A binder for this site has to satisfy a largely helical surface on which acidic and basic side chains lie among small hydrophobic patches. Burying either kind of charge without a partner costs energy, so shape and charge have to be matched together. The target was a CopG domain-containing ribbon-helix-helix protein from Euryarchaeota, and the binder was a 113-residue nanobody. All structures and binding effects here were computed, and however plausible, none was measured.

Target sequence: MRHRIHANYIGDQMKAETITARVPEDLLREIEEIGEVEEIDRTEVVKRLLSSAAKHWKVERALQLLRDGKVTLRRAARIAEVTYVEMLDLSSQMDIAIKMEPEDVIKDLEG

Starting nanobody: QVQLVESGGGLVQPGRSLRLSCAASGYLISLYDMAWYRQAPGKQRELVASIYDDGTTNYADSVKGRFTISRDNGKNTVYLQMNSLKPEDTAVYYCNVLGLGYWGQGTQVTVSS

Structure prediction before any mutation:
Amino acid sequence: MRHRIHANYIGDQMKAETITARVPEDLLREIEEIGEVEEIDRTEVVKRLLSSAAKHWKVERALQLLRDGKVTLRRAARIAEVTYVEMLDLSSQMDIAIKMEPEDVIKDLEG
Amino acid sequence: QVQLVESGGGLVQPGRSLRLSCAASGYLISLYDMAWYRQAPGKQRELVASIYDDGTTNYADSVKGRFTISRDNGKNTVYLQMNSLKPEDTAVYYCNVLGLGYWGQGTQVTVSS
């Protein structure tokens, strides 16, 4: 049992890695302020901020590809890692005209 | 373009209330931790309140019990209810995704006798 748990445990641990970076004093102050207000430590603040930034980047990329007519709505949702309905909402907020090829209609309706 | 637009500020007497609104476009606020910040003249911008994507709220000590952050995901809007306002609350208030560096115009809140 411990050996099989250890094998799965090693796999899970390999999904988490340490990164380091030097940050400007203003950013450090902001990280510390967030930690104080939210009552979480510096490491958790950094993880939340990085996750938020990565999500923002994916959404922006998906919207740009939609605007350029390079992807369907369904593919944009996969790139942004959001649901089809959420991607539809985003595209309507940004006033992006969605062009549909005949072969895309059924797949887009399925999400 | 992605935008967060703050509104609802004004000039009020101490002890009164204001409700600030933040309308988002190009963000689905349901996906992010959202926050209100403020910056008084001559001071650094400070975090006032945050609301996680799961609805958890957090407040700076200076506003606990007086301010309430909330959101309406259907309207893609974040709110800050500010009660028992004090002159020390005078500032430009900004809405943002927690920790992102985008800053709009903000909305001015002035509390004076």
């Amino acid at each position: 049992m411990r050996h099989r748990i250890h094998a799965n445990y090693i796999g899970d641990q390999m999904k988490a890695e340490t990164i380091t970076a030097r940050v400007p004093e203003d950013l450090l102050r902001e990280i510390e302020e967030i930690g104080e207000v939210e009552e979480i430590d510096r490491t958790e603040v950094v993880k939340r901020l990085l996750s938020s930034a990565a999500k923002h980047w994916k959404v922006e990329r998906a919207l740009q590809l939609l605007r350029d007519g390079k992807v369907t709505l369904r593919r944009a949702a996969r790139i942004a890692e959001v649901t089809y309905v959420e991607m539809l909402d985003l595209s309507s907020q940004m006033d992006i005209a969605i062009k549909m090829e005949p072969e895309d209609v059924i797949k887009d309706l399925e999400g | 373009q992605v935008q967060l637009v703050e509104s609802g500020g004004g000039l009020v007497q101490p002890g009164r209330s204001l409700r600030l609104s933040c309308a988002a476009s190009g963000y689905l606020i349901s996906l992010y931790d959202m926050a209100w910040y403020r910056q008084a003249p001559g001071k650094q911008r400070e975090l006032v309140a945050s609301i996680y994507d799961d609805g958890t709220t957090n407040y700076a000590d200076s506003v606990k019990g007086r301010f309430t952050i909330s959101r309406d995901n259907g309207k893609n809007t974040v709110y800050l209810q500010m009660n028992s306002l004090k002159p020390e609350d005078t500032a430009v208030y900004y809405c943002n995704v927690l920790g992102l560096g985008y800053w709009g115009q903000g909305t001015q809140v002035t509390v004076s006798s």

Residues are numbered sequentially along each chain, not by an antibody scheme. In the starting model, the binder's CDR1 lay against target K55, H56 and the stretch from V82 to Q93. CDR2 met target V37, E38 and R48, CDR3 touched target I34 and H56, and framework residues reached target E33 and E39, among others. Every replacement below was made in the binder, on the best design so far.

Round 1 made L28→W + L31→E in CDR1, and the pair was predicted to destabilize the complex severely. L28 had packed against target E86, D89 and L90, while L31 had rested on target V82 and made a backbone hydrogen bond to target K55. The variant could not be placed reliably, so its contacts were unknown. The bulky indole may not have fitted, or the new carboxylate may have been ill suited to a spot near target V82 and E86.

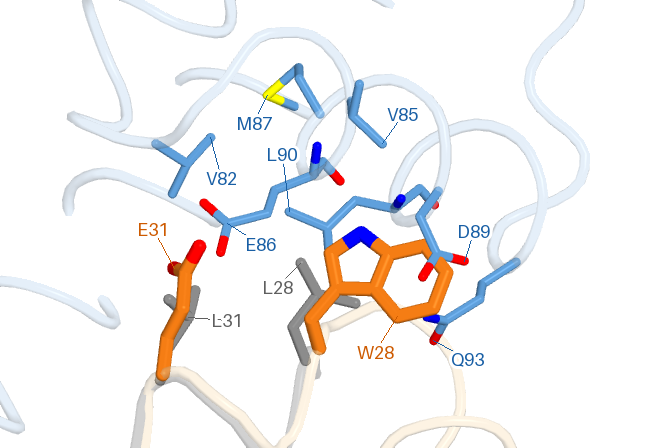
L28→W + L31→E overlaid on the earlier pose near target V82, E86, D89 and L90, with old side chains in gray, new ones in orange and target residues in blue. Here and below, any dashes link polar atoms that lie close in one sampled model; only those that persist from model to model count as bonds in the text.

With Y52→N + L100→V, round 2 was predicted to bind far worse. Y52 in CDR2 had hydrogen-bonded to target E38 and lain against both it and target R48, and L100 in CDR3 had touched target H56. No dependable pose emerged. Both new side chains were shorter and may have fallen short of their partners, though the pair did not reveal which mattered more.

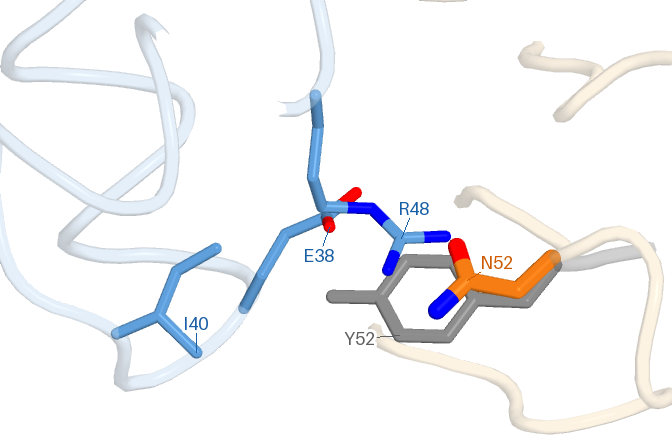
Y52→N overlaid on the earlier pose, with target E38, I40 and R48.

Round 3 tested Y52→R alone, which was computed to be favorable. The tyrosine's hydrogen bond to target E38 became a salt bridge, and the arginine still packed along target R48. This put two positive charges close together, and framework Q44 lost its contact with target R29, but the new ion pair apparently outweighed both. The variant became the best design so far.

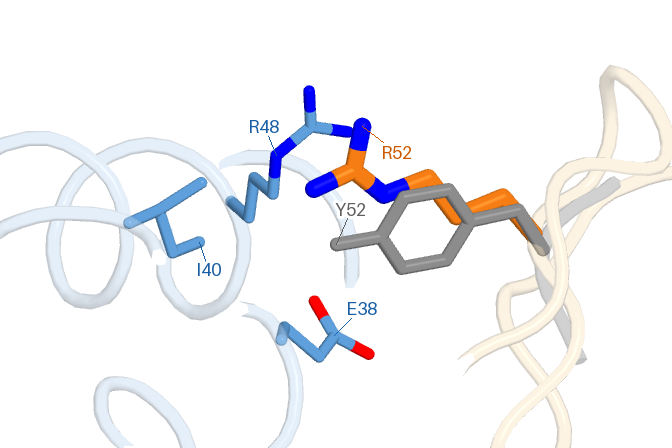
Y52→R beside target E38, I40 and R48.

In round 4, L31→P + Y32→E was computed to be highly unfavorable. L31 had supplied the backbone hydrogen bond to target K55, and the Y32 ring had covered target K55 and H56. The model gave no trustworthy arrangement for the variant. Proline could have distorted CDR1, and glutamate, although complementary in charge to lysine, lacked the ring's broad packing face.

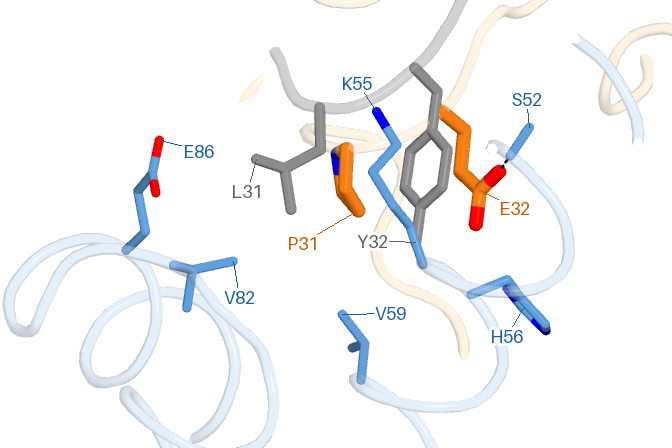
L31→P + Y32→E near target K55, H56, V59 and V82.

Y32→G + L100→M followed in round 5 and was predicted to destabilize the complex greatly. Both original side chains had leaned on target H56, and the variant's position on the target was uncertain. Glycine removed the ring entirely and probably loosened the loop, but the methionine's share in the loss could not be separated.

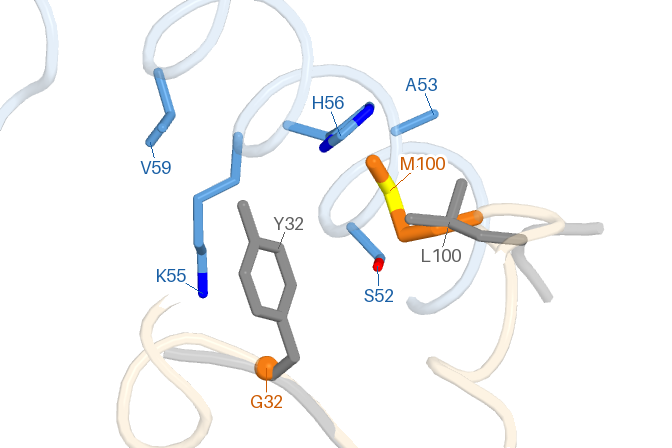
Y32→G + L100→M overlaid on the earlier pose, with target S52, A53, K55 and H56.

The round 6 variant, L31→F + S50→L, was predicted to bind much worse. F31 packed against target K55, V82 and E86, but the backbone hydrogen bond to K55 disappeared. L50 touched target E38 without the hydrogen bond that serine had offered. Framework Q44 regained target R29, while framework K64 lost its salt bridge to target E39. The added hydrophobic contact seemingly did not repay the lost polar bonds.

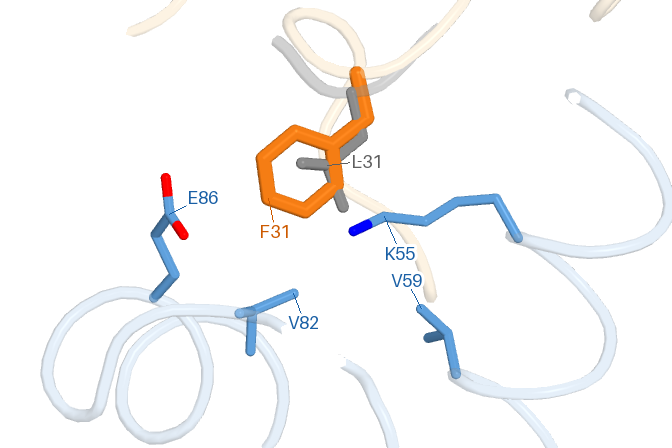
L31→F among target K55, V59, V82 and E86.

Round 7, Y59→R in CDR2, was computed to be essentially neutral. Tyrosine and arginine alike only grazed target V37, so the new charge had no evident partner. The replacement was not kept.

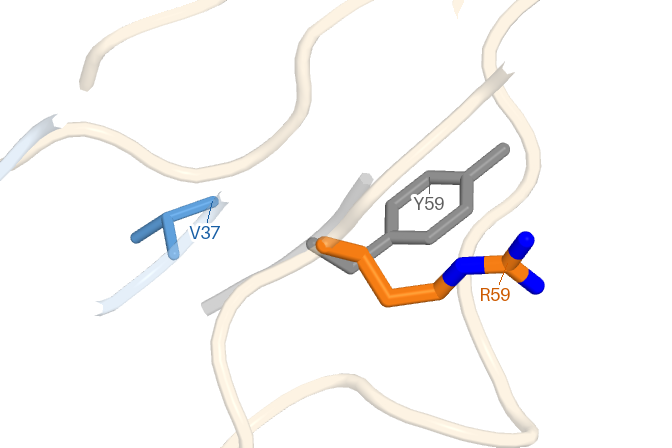
Y59→R next to target V37.

Round 8 combined S30→R + L100→F and was predicted to stabilize the complex. S30 had hardly reached target E86, whereas arginine lay along it and formed a salt bridge. F100 kept the contact with target H56 and extended it to target S52. Nearby, binder Y32 also gained target S52, and binder L28 exchanged target D89 for V82. Either the ion pair or the wider aromatic surface could have explained the gain, and both replacements were carried forward with R52.

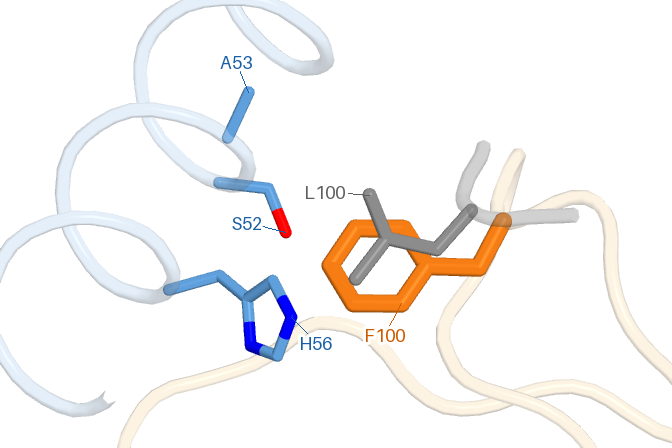
L100→F with target S52, A53 and H56.

L28→N + D53→N, in round 9, was computed to be strongly unfavorable. The smaller, polar N28 retained target L90 but let go of V82 and E86. D53 in CDR2 had formed a salt bridge with target K55 in the best design so far, and the neutral amide scarcely met that lysine. Binder D33 also lost its salt bridge to target R48, and binder Y32 and R52 lost some packing. A new hydrogen bond from binder N58 to target E38 was evidently too little compensation.

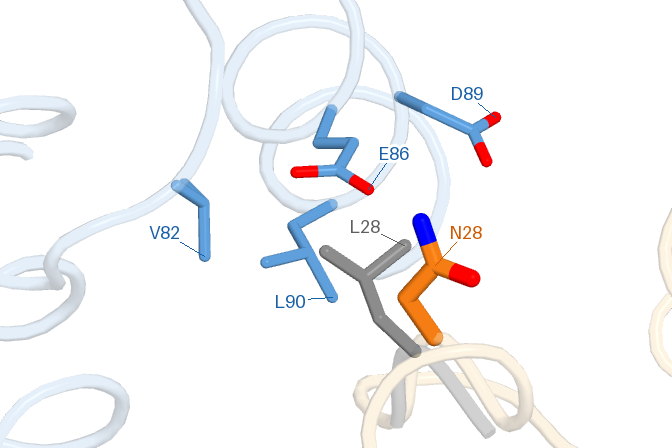
L28→N near target V82, E86, D89 and L90.

Round 10 introduced G26→A + R30→E, which was predicted to bind far worse. A26 lost the backbone hydrogen bond to target Q93 and only brushed the surrounding residues. E30 put a negative charge beside target E86, turning an attraction into a likely repulsion. Binder N58 and N76 gained hydrogen bonds, but the salt bridge from binder D53 to target K55 was lost, along with some CDR1 packing. Charge reversal was a plausible cause, although the glycine may have mattered too.

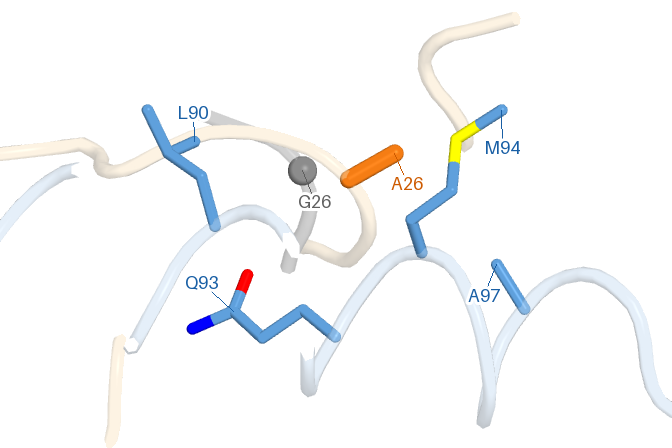
G26→A with target L90, Q93, M94 and A97.

In round 11, Y27→W + G101→H was predicted to bind better. Y27 had by then been only loosely touching target H56 and L90, and the larger indole packed against H56. G101 in CDR3 had made no lasting contact, whereas histidine hydrogen-bonded to target E30. Binder D53 added a salt bridge to target R48, binder F100 reached target A53, and binder Y102 hydrogen-bonded to target H56. Both replacements entered the best design so far.

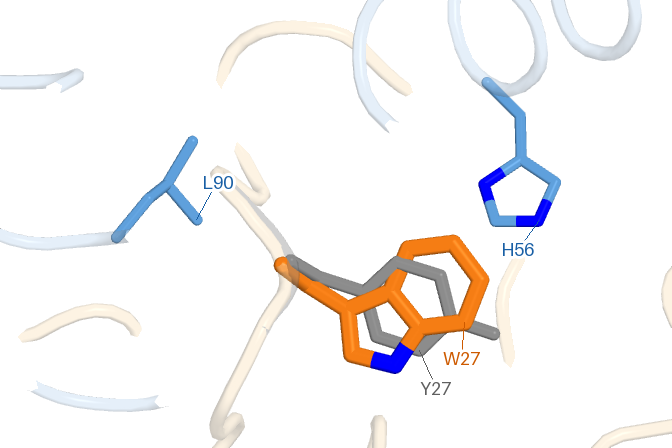
Y27→W beside target H56 and L90.

For L31→D + F100→H in round 12, the prediction was a large destabilization of the complex. L31 had been seated on target V82, and F100 had spanned target S52, A53 and H56. The variant had no reliable pose to inspect. Both replacements put polar groups where nonpolar ones had packed, which may have made these surfaces more costly to bury.

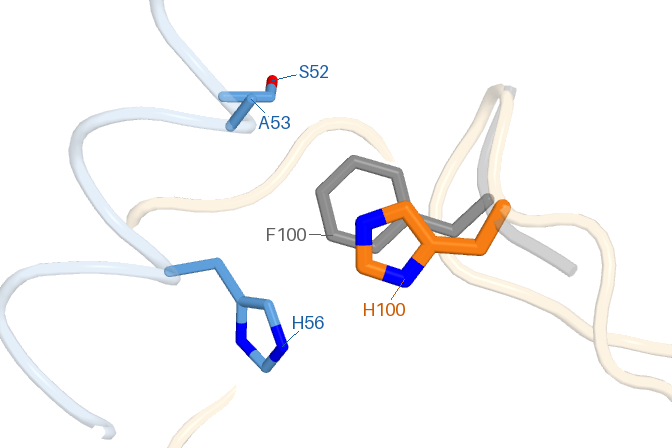
F100→H overlaid on the earlier pose, with target S52, A53 and H56.

Round 13 made Y102→S, and predicted binding was about unchanged. Serine gave up both the hydrogen bond and the packing that tyrosine had made with target H56. Binder F100 slipped off target A53, while binder V2 picked up target M94. The tyrosine's contacts therefore seemed to be worth little on balance, but with no gain from the replacement, Y102 stayed.

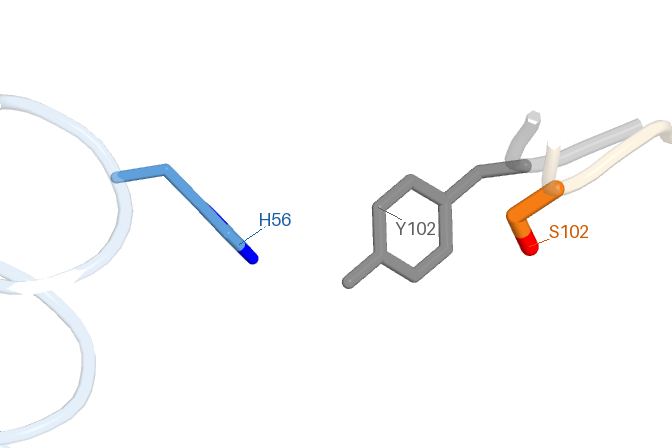
Y102→S near target H56.

L31→I + Y102→L, in round 14, was computed to make no real difference. I31 preserved the backbone hydrogen bond to target K55 and packed on both K55 and V82, doing much the same job as leucine. L102 had no persistent contact with the target, and binder Y32 lost target S52. The result suggested that position 31 accepted a similar aliphatic side chain and again that the ring at 102 was dispensable. Neither replacement was adopted.

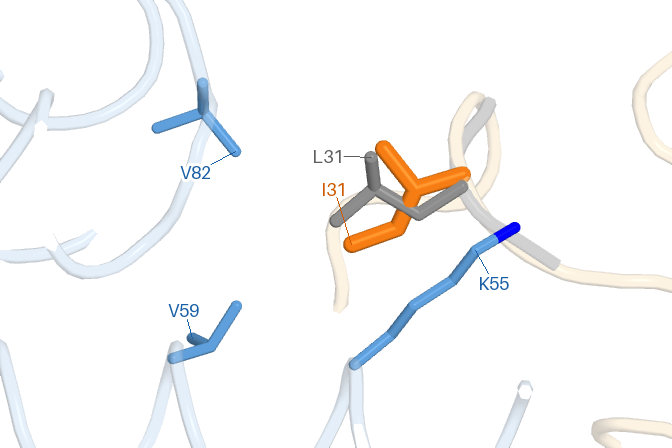
L31→I with target K55, V59 and V82.

Round 15 tested the reversion W27→Y, which was predicted to leave the stability of the complex much as it was. Tyrosine once more only skimmed target H56 and L90. Binder F100 lost target A53, and binder Y102 lost its contacts with target H56. Since H101 was still present, the round 11 gain probably owed more to that histidine than to the tryptophan. W27 nevertheless remained.

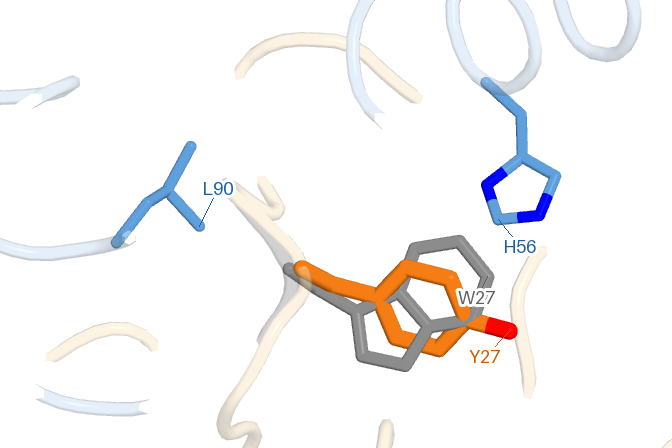
W27→Y beside target H56 and L90.

In round 16, L28→I + Y32→F was computed to be neither favorable nor unfavorable. I28 met the same target residues as leucine, V82, E86 and L90, and F32 covered target S52, K55 and H56 just as tyrosine had. Binder R30 lost only its packing against target E86. The tyrosine hydroxyl thus appeared unnecessary so long as the ring remained. The pair was not carried forward.

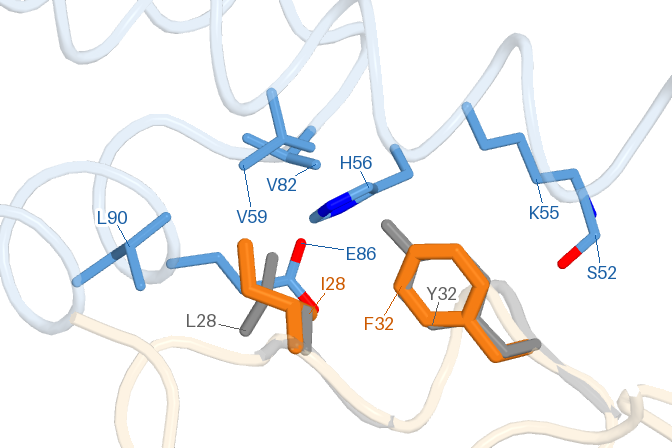
L28→I + Y32→F with target S52, K55, H56, V82, E86 and L90.

The best design overall was the one from round 11, carrying Y27→W + S30→R + Y52→R + L100→F + G101→H. It was predicted to bind far better than the starting nanobody, and its interface was modelled with confidence.

Final nanobody: QVQLVESGGGLVQPGRSLRLSCAASGWLIRLYDMAWYRQAPGKQRELVASIRDDGTTNYADSVKGRFTISRDNGKNTVYLQMNSLKPEDTAVYYCNVLGFHYWGQGTQVTVSS

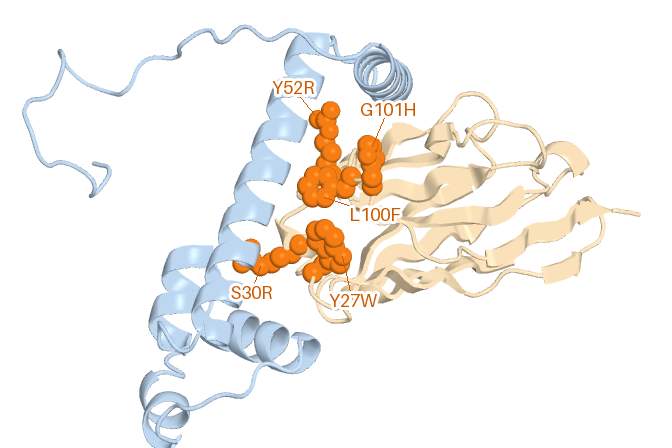
The whole final complex, with the target in pale blue, the binder in pale orange and side chains that differ from the start as orange spheres.

The predictions favored a binder that answered the target's charges one by one. Arginine at binder position 52, facing target E38, was the one gain shown by a single replacement. The best design also paired R30 with target E86, H101 with target E30, K64 with target E39, D33 with target R48, and D53 with target R48 and K55. Binder G26 and S50 supplied hydrogen bonds to target Q93 and E38.

Between those polar contacts, the predictions favored leucine or isoleucine at binder positions 28 and 31, over target V82 and L90, and aromatic rings at 32 and 100, around target S52 and H56. Binder L47 and L98 covered target I34 but were never varied. Positions 59 and 102 were tolerant, and 27 accepted tyrosine or tryptophan.

The changes to avoid were acids at binder positions 30 to 32, large aromatics at 28 or 31, proline at 31, small or polar side chains at the packing positions, and loss of the polar contacts at 26, 50, 52 or 53. Each of these was tested only as part of a pair, so the predicted penalties belonged to the combinations and were less certain for any one replacement.